The target is an actinomycete protein annotated as bacteriocin-protection, YdeI or OmpD-associated, possibly a single domain of it, and the binder is a nanobody.

Target sequence: MTDNALLLADAAAWRAWLAEHHETARDVWLMIAKKNGNATTVTIDEALDEALCHGWIDSHRRAFDGDYYLQRYSPRTRRSPWSSINVAKAEALTAAGRMRPAGRAAIETAKTTGRWPA

Starting design: EVQLVESGGGLVQPGGSLRLSCAASGFTFSSYGMAWFRQAPGKEREGVSGILVLIGRTYYADSVKGRFTISSDNAKNTVYLQMNSLRPEDTAVYYCARTVGGYLSVLDDSGMHYWGKGTLVTVSS

Folding the sequences together gives this model.
């Protein structure tokens, strides 16, 4: 089992974890309910939105079982890519007033280092 | 204030059964893992069984598989350990524990944030 995996009921629980740990944790794996299963965990879309707000990014995914998978999140680095999908999400989150200081800093870093797509 | 109150311990003969209860309060019950640990005299505390309350997933130490069953009653904020086919080696103080929020590791005592005071189980003739 992944040693740093978390089971979180909703977006609020994930947001609270990120608010407390986003500057100190190296990574974390979220257990996410599969789309056709029970909606008992934070959703994959909610998890990405909150990660972007705190300057974090999704990466590797692992199988857990027939009902759940594990999704890795970690802080963005100066070299972290910015996909067009993540750019659109980050812009929407900024317009909605949801972007946190760490998320704004990650966007600024991408712009100044030429990693923000035109 | 988080409170975990164990009950149901006692003296039982080998081969007998006991049911332990852990009444939980002070937190959102379904958001955490709950576990039973035990500590025999002179031994380190060890994980016995755990449950991820949110999804109902259960875990067991190899030494108790097939004999012990963990369950929860979410309406009563209570976790149970049904212990069957008890052996003298099961003699210990049994503790109820709650994980650090969100942790999946329910058999590792380093992942536990709160502990009950324990209930003694003695298995002897």
């Amino acid at each position: 089992m992944t040693d740093n995996a978390l089971l979180l009921a909703d977006a609020a629980a994930w947001r609270a974890w990120l608010a407390e740990h986003h500057e100190t944790a190296r990574d974390v794996w979220l257990m996410i309910a599969k789309k056709n299963g029970n909606a008992t965990t934070v959703t994959i879309d909610e998890a990405l939105d909150e990660a972007l707000c705190h300057g974090w990014i999704d990466s590797h995914r692992r199988a857990f079982d027939g009902d759940y998978y594990l999704q890795r999140y970690s802080p963005r680095t100066r070299r972290s890519p910015w996909s067009s999908i993540n750019v659109a999400k980050a812009e929407a989150l900024t317009a909605a007033g949801r972007m946190r200081p760490a998320g704004r800093a990650a966007i600024e870093t991408a712009k100044t280092t030429g990693r923000w797509p035109a | 204030e988080v409170q975990l109150v164990e009950s149901g311990g006692g003296l039982v003969q080998p081969g007998g059964s006991l049911r332990l209860s852990c009444a939980a309060s002070g937190f959102t019950f379904s958001s955490y893992g709950m576990a039973w640990f035990r500590q025999a005299p002179g031994k380190e505390r060890e994980g016995v069984s755990g449950i991820l309350v949110l999804i109902g997933r259960t875990y067991y130490a190899d030494s108790v598989k097939g004999r012990f069953t963990i369950s929860s009653d979410n309406a009563k904020n209570t976790v149970y350990l049904q212990m069957n086919s008890l052996r003298p080696e099961d003699t210990a103080v049994y503790y109820c524990a709650r994980t650090v929020g969100g942790y999946l590791s329910v058999l590792d005592d380093s992942g536990m944030h709160y502990w009950g005071k324990g209930t003694l189980v003695t298995v002897s003739s």

Residues are numbered sequentially along each chain, not by an antibody scheme. The structures and outcomes described here come from a structural model and, though plausible, have not been checked by experiment.

The starting design sits against the target's N-terminal loop and nearby strands. From CDR2, Leu52, Leu54 and Ile55 gather around target Leu7, with Leu54 also reaching Ala9 and Ile55 reaching Tyr68. Binder Arg57 forms a salt bridge with target Asp65, and binder Tyr59 touches target Met1. From CDR3, Gly102 makes a backbone-to-backbone hydrogen bond with target Leu7, Tyr103 rests on target Leu6, and Leu104 lies against target Ala5, Leu7 and Met31. Each design below is compared with the current lead, initially this one.

G102M is predicted to be severely damaging. The backbone bond from Gly102 to target Leu7 gives way to a complex that cannot be modelled reliably. Glycine takes little room and allows unusual backbone angles, and either property may matter this close to the target.

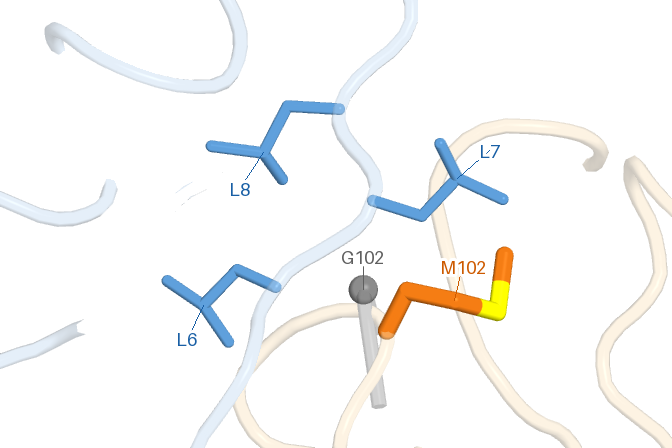
G102M beside target Leu6, Leu7 and Leu8, with the old side chain gray, the new one orange and target residues blue. Throughout, dashed lines are the polar contacts of just the one model drawn; the description keeps to bonds found in a majority of the models.

With Y59G and L104V together, the modelled interaction gets much weaker, and the binder has no dependable placement. Glycine removes the ring that touched target Met1, while valine shortens the side chain that met Ala5, Leu7 and Met31. Either loss of nonpolar surface could be responsible.

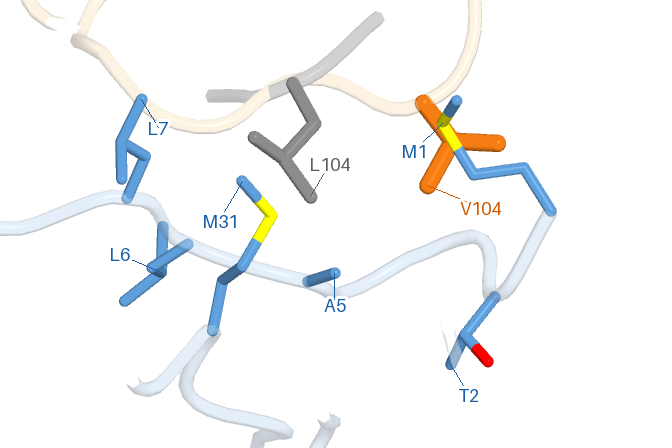
L104V, overlaid on the earlier pose, near target Met1, Ala5, Leu7 and Met31.

The R57Y design is predicted to bind far more weakly. Tyrosine cannot supply the positive charge that paired with target Asp65, and no convincing binding arrangement emerges. This suggests that the salt bridge helps hold CDR2 in place.

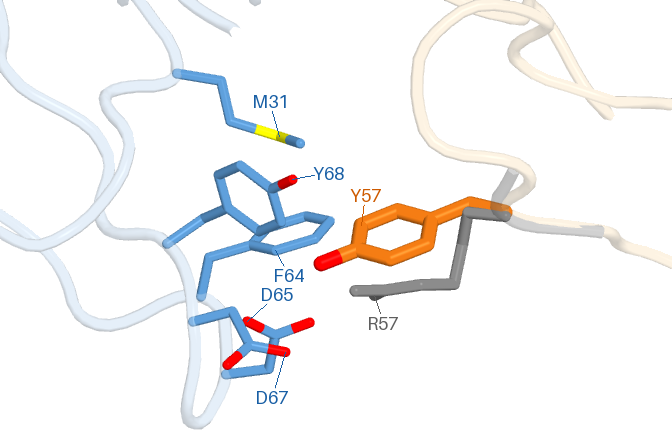
R57Y, overlaid on the earlier pose, near target Phe64, Asp65 and Tyr68.

Combining I55T with R57S is also predicted to be very damaging. Threonine puts a smaller, polar group where isoleucine met target Leu7 and Tyr68, and serine gives up the charge facing Asp65. The docking becomes uncertain, and the two effects cannot be separated.

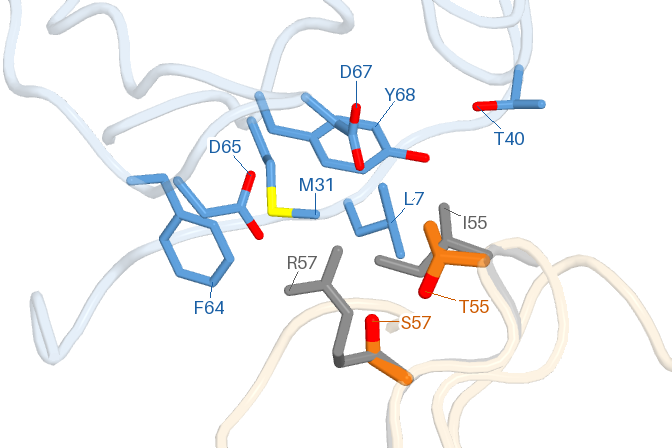
I55T and R57S, overlaid on the earlier pose, near target Leu7, Asp65 and Tyr68.

R57N with Y59Q makes the modelled interaction much weaker, leaving the binder's position unresolved. Both amides can form hydrogen bonds, but asparagine lacks arginine's reach and charge toward target Asp65, and glutamine lacks the ring that lay against Met1. Polarity alone does not seem to replace those contacts.

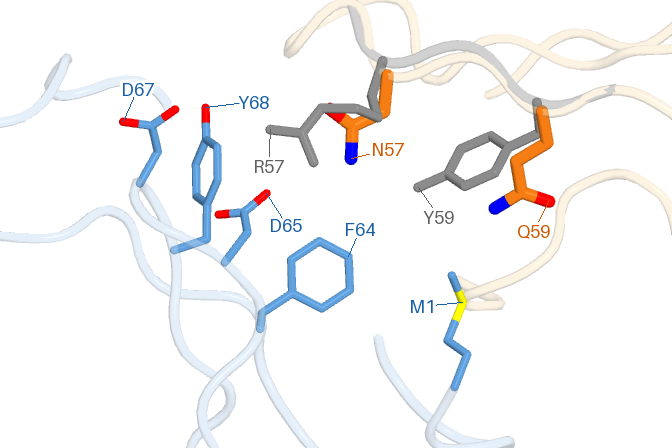
R57N and Y59Q, overlaid on the earlier pose, near target Met1 and Asp65.

The design carrying L52F and R57G is predicted to bind much more weakly, with no trustworthy fit. Phenylalanine adds bulk at a contact with target Leu7, and glycine deletes the partner of Asp65. Losing arginine might be enough, so little can be concluded about the phenylalanine.

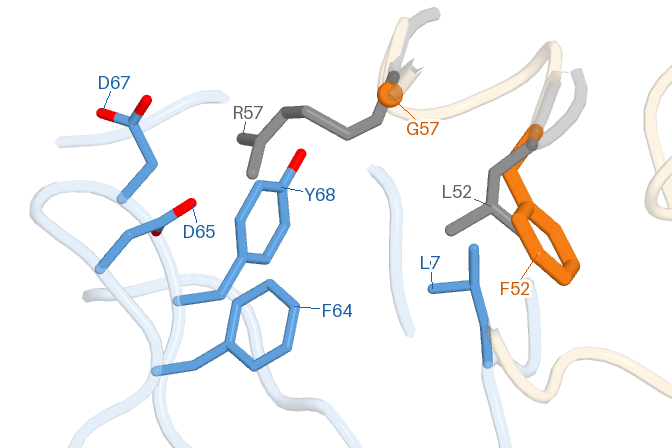
L52F and R57G, overlaid on the earlier pose, near target Leu7 and Asp65.

G102E plus L104W is predicted to be highly damaging. A charged side chain appears at the backbone contact with target Leu7, and a large double ring replaces the leucine beside Ala5 and Met31. Either could disturb CDR3, though the modelled complex is too uncertain to show how.

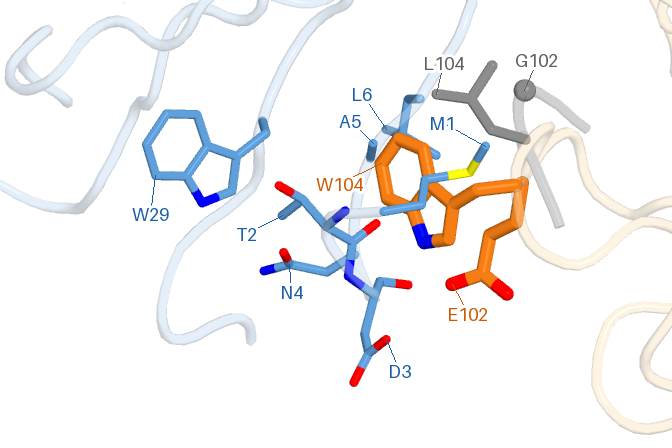
G102E and L104W, overlaid on the earlier pose, near target Asp3, Asn4, Ala5 and Leu6.

With L104F alone, the modelled interaction again gets far weaker. Leucine's contacts with target Ala5, Leu7 and Met31 have no reliable counterpart in this design. Since phenylalanine is also hydrophobic, its size or flat shape is the likely difficulty.

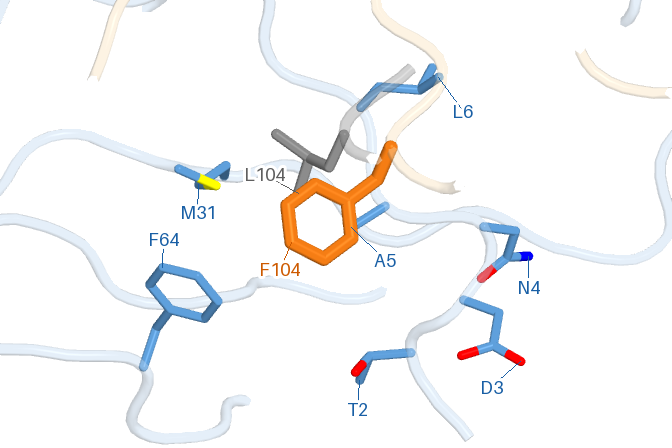
L104F near target Ala5, Leu6, Met31 and Phe64.

Pairing G102L with Y103F is predicted to weaken binding greatly, and the binder finds no well-defined seat. Phenylalanine keeps the ring that rested on target Leu6 and drops only a hydroxyl. Given the G102M result, the added side chain at the Leu7 backbone contact is the likelier cause, although neither substitution is tested alone.

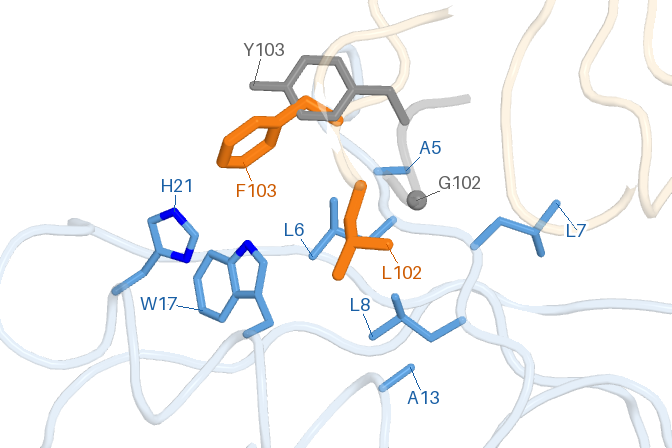
G102L and Y103F near target Leu6, Leu7, Leu8 and Trp17.

L104I is predicted to be advantageous, and this design becomes the current lead. Isoleucine keeps leucine's contacts with target Ala5, Leu7 and Met31, adds Leu6 and Phe64, and forms a backbone-to-backbone hydrogen bond with Ala5. The two residues are the same size, so the gain probably comes from shape. Branching next to the backbone favors an extended chain, which may help CDR3 lie along the target loop.

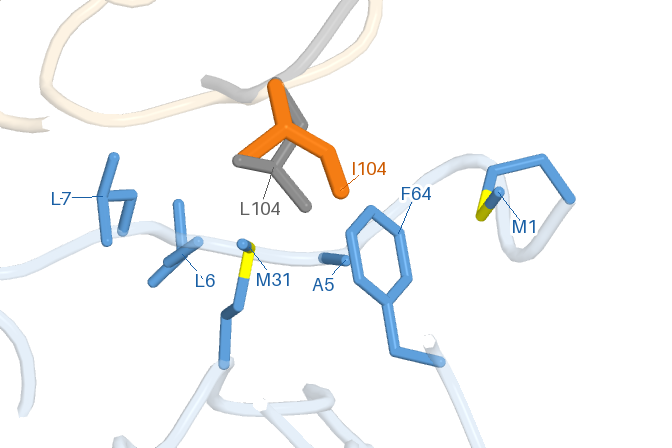
L104I among target Ala5, Leu6, Leu7, Met31 and Phe64.

On this new lead, L54N with R57P is predicted to be severely damaging. Asparagine brings a polar group to the nonpolar contact with target Leu7 and Ala9, while proline removes the charge facing Asp65 and constrains the backbone. No credible docking remains, and either substitution could account for that.

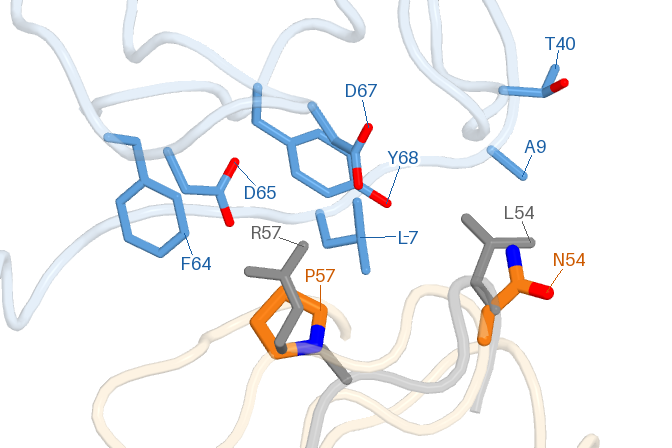
L54N and R57P near target Leu7, Ala9 and Asp65.

The L54Y design is predicted to bind far more weakly. Where leucine met target Leu7 and Ala9, tyrosine yields no settled interface, even with Arg57 retained. A compact aliphatic side chain seems to suit this spot better than a long ring with a polar tip.

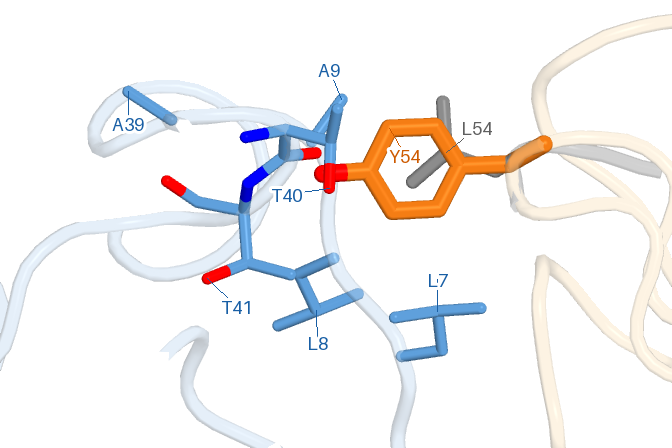
L54Y, overlaid on the earlier pose, near target Leu7, Ala9 and Thr40.

With D109E and G111R, the modelled interaction gets stronger, and both substitutions join L104I in the current lead. Neither original residue touched the target consistently, and Glu109 still does not. Arg111, a long hydrogen-bond donor, now reaches the backbone of target Asp3, and binder Ser105 gains a hydrogen bond to the backbone of target Thr2. Securing the target's N-terminus plausibly explains the gain, but an indirect contribution from Glu109 cannot be excluded.

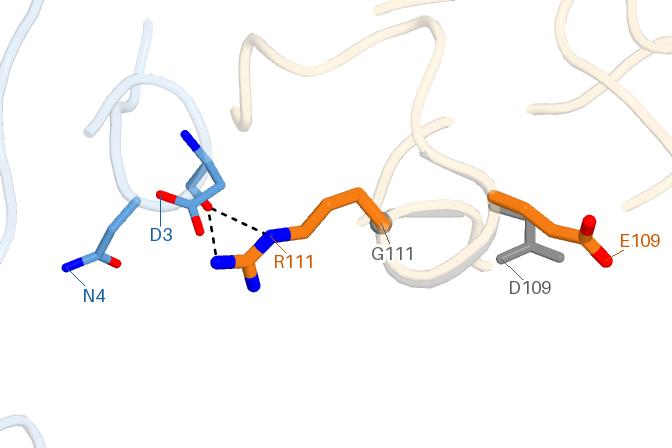
D109E and G111R with target Asp3 and Asn4.

I104T is predicted to be damaging. Threonine keeps the backbone bond to target Ala5, adds another hydrogen bond to that backbone, and still touches Leu6 and Leu7. However, it loses the packing that isoleucine has in the current lead with Thr2, Ala5, Met31 and Phe64. Both residues branch next to the backbone, so branching apparently needs enough nonpolar bulk to go with it.

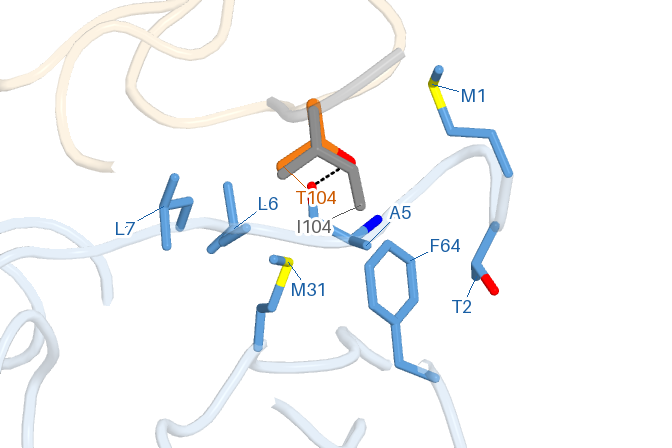
I104T among target Thr2, Ala5, Leu7, Met31 and Phe64.

G101Y together with G102M is predicted to bind much more weakly. Gly101 had no lasting contact, whereas Tyr101 lies against target Trp17, Glu20 and His21 and hydrogen-bonds to Glu20. Met102 retains the backbone bond to target Leu7 and adds packing with Leu7 and Leu8. Binder Tyr103 and Arg111 also gain hydrogen bonds, to target Trp17 and Asn4 respectively. These added contacts do not explain the loss. Replacing two consecutive glycines may strain CDR3, which would fit the other results at position 102.

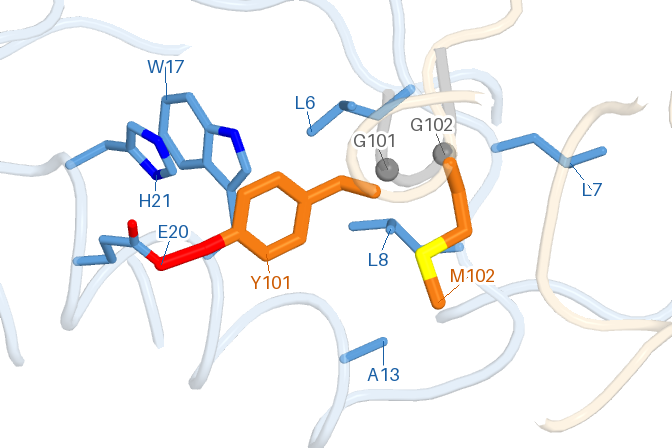
G101Y and G102M near target Leu7, Leu8, Trp17, Glu20 and His21.

The best design overall carries L104I, D109E and G111R. It is predicted to bind far more tightly than the starting design, with moderate confidence in the modelled interface.

Final design: EVQLVESGGGLVQPGGSLRLSCAASGFTFSSYGMAWFRQAPGKEREGVSGILVLIGRTYYADSVKGRFTISSDNAKNTVYLQMNSLRPEDTAVYYCARTVGGYISVLDESRMHYWGKGTLVTVSS

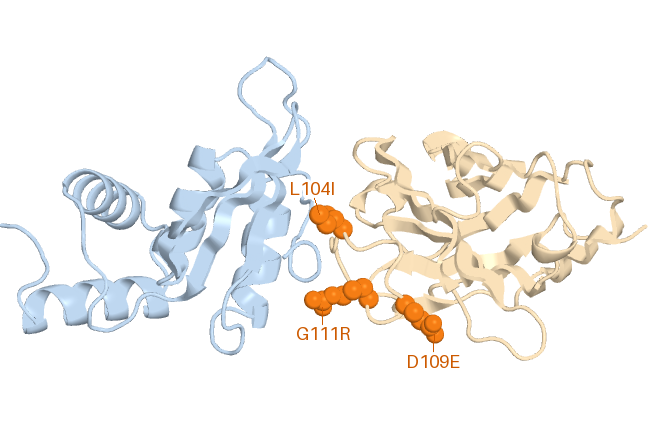
The whole final complex, with the target pale blue, the binder pale orange and side chains that differ from the start as orange spheres.

The predictions favor a binder that surrounds target Leu7 with aliphatic side chains and hydrogen-bonds along the backbone of the N-terminal loop. In CDR2, that means keeping Leu52, Leu54 and Ile55, with Arg57 supplying a positive charge opposite target Asp65. Substitutions are isolated only at positions 54 and 57, so the case for Leu52 and Ile55 rests mainly on their contacts. In CDR3, the favored set is glycine at 102 against the Leu7 backbone, tyrosine at 103 beside target Asn4 and Leu6, and isoleucine at 104 reaching Met31 and Phe64. Ser105 and Arg111, the latter tested only alongside Glu109, donate hydrogen bonds to the target backbone at Thr2 and Asp3.

The predictions argue against adding a side chain at 102, giving up Arg57, placing an aromatic ring at 54 or 104, or making 104 small and polar. They also show that extra contacts alone do not make a better design against this target.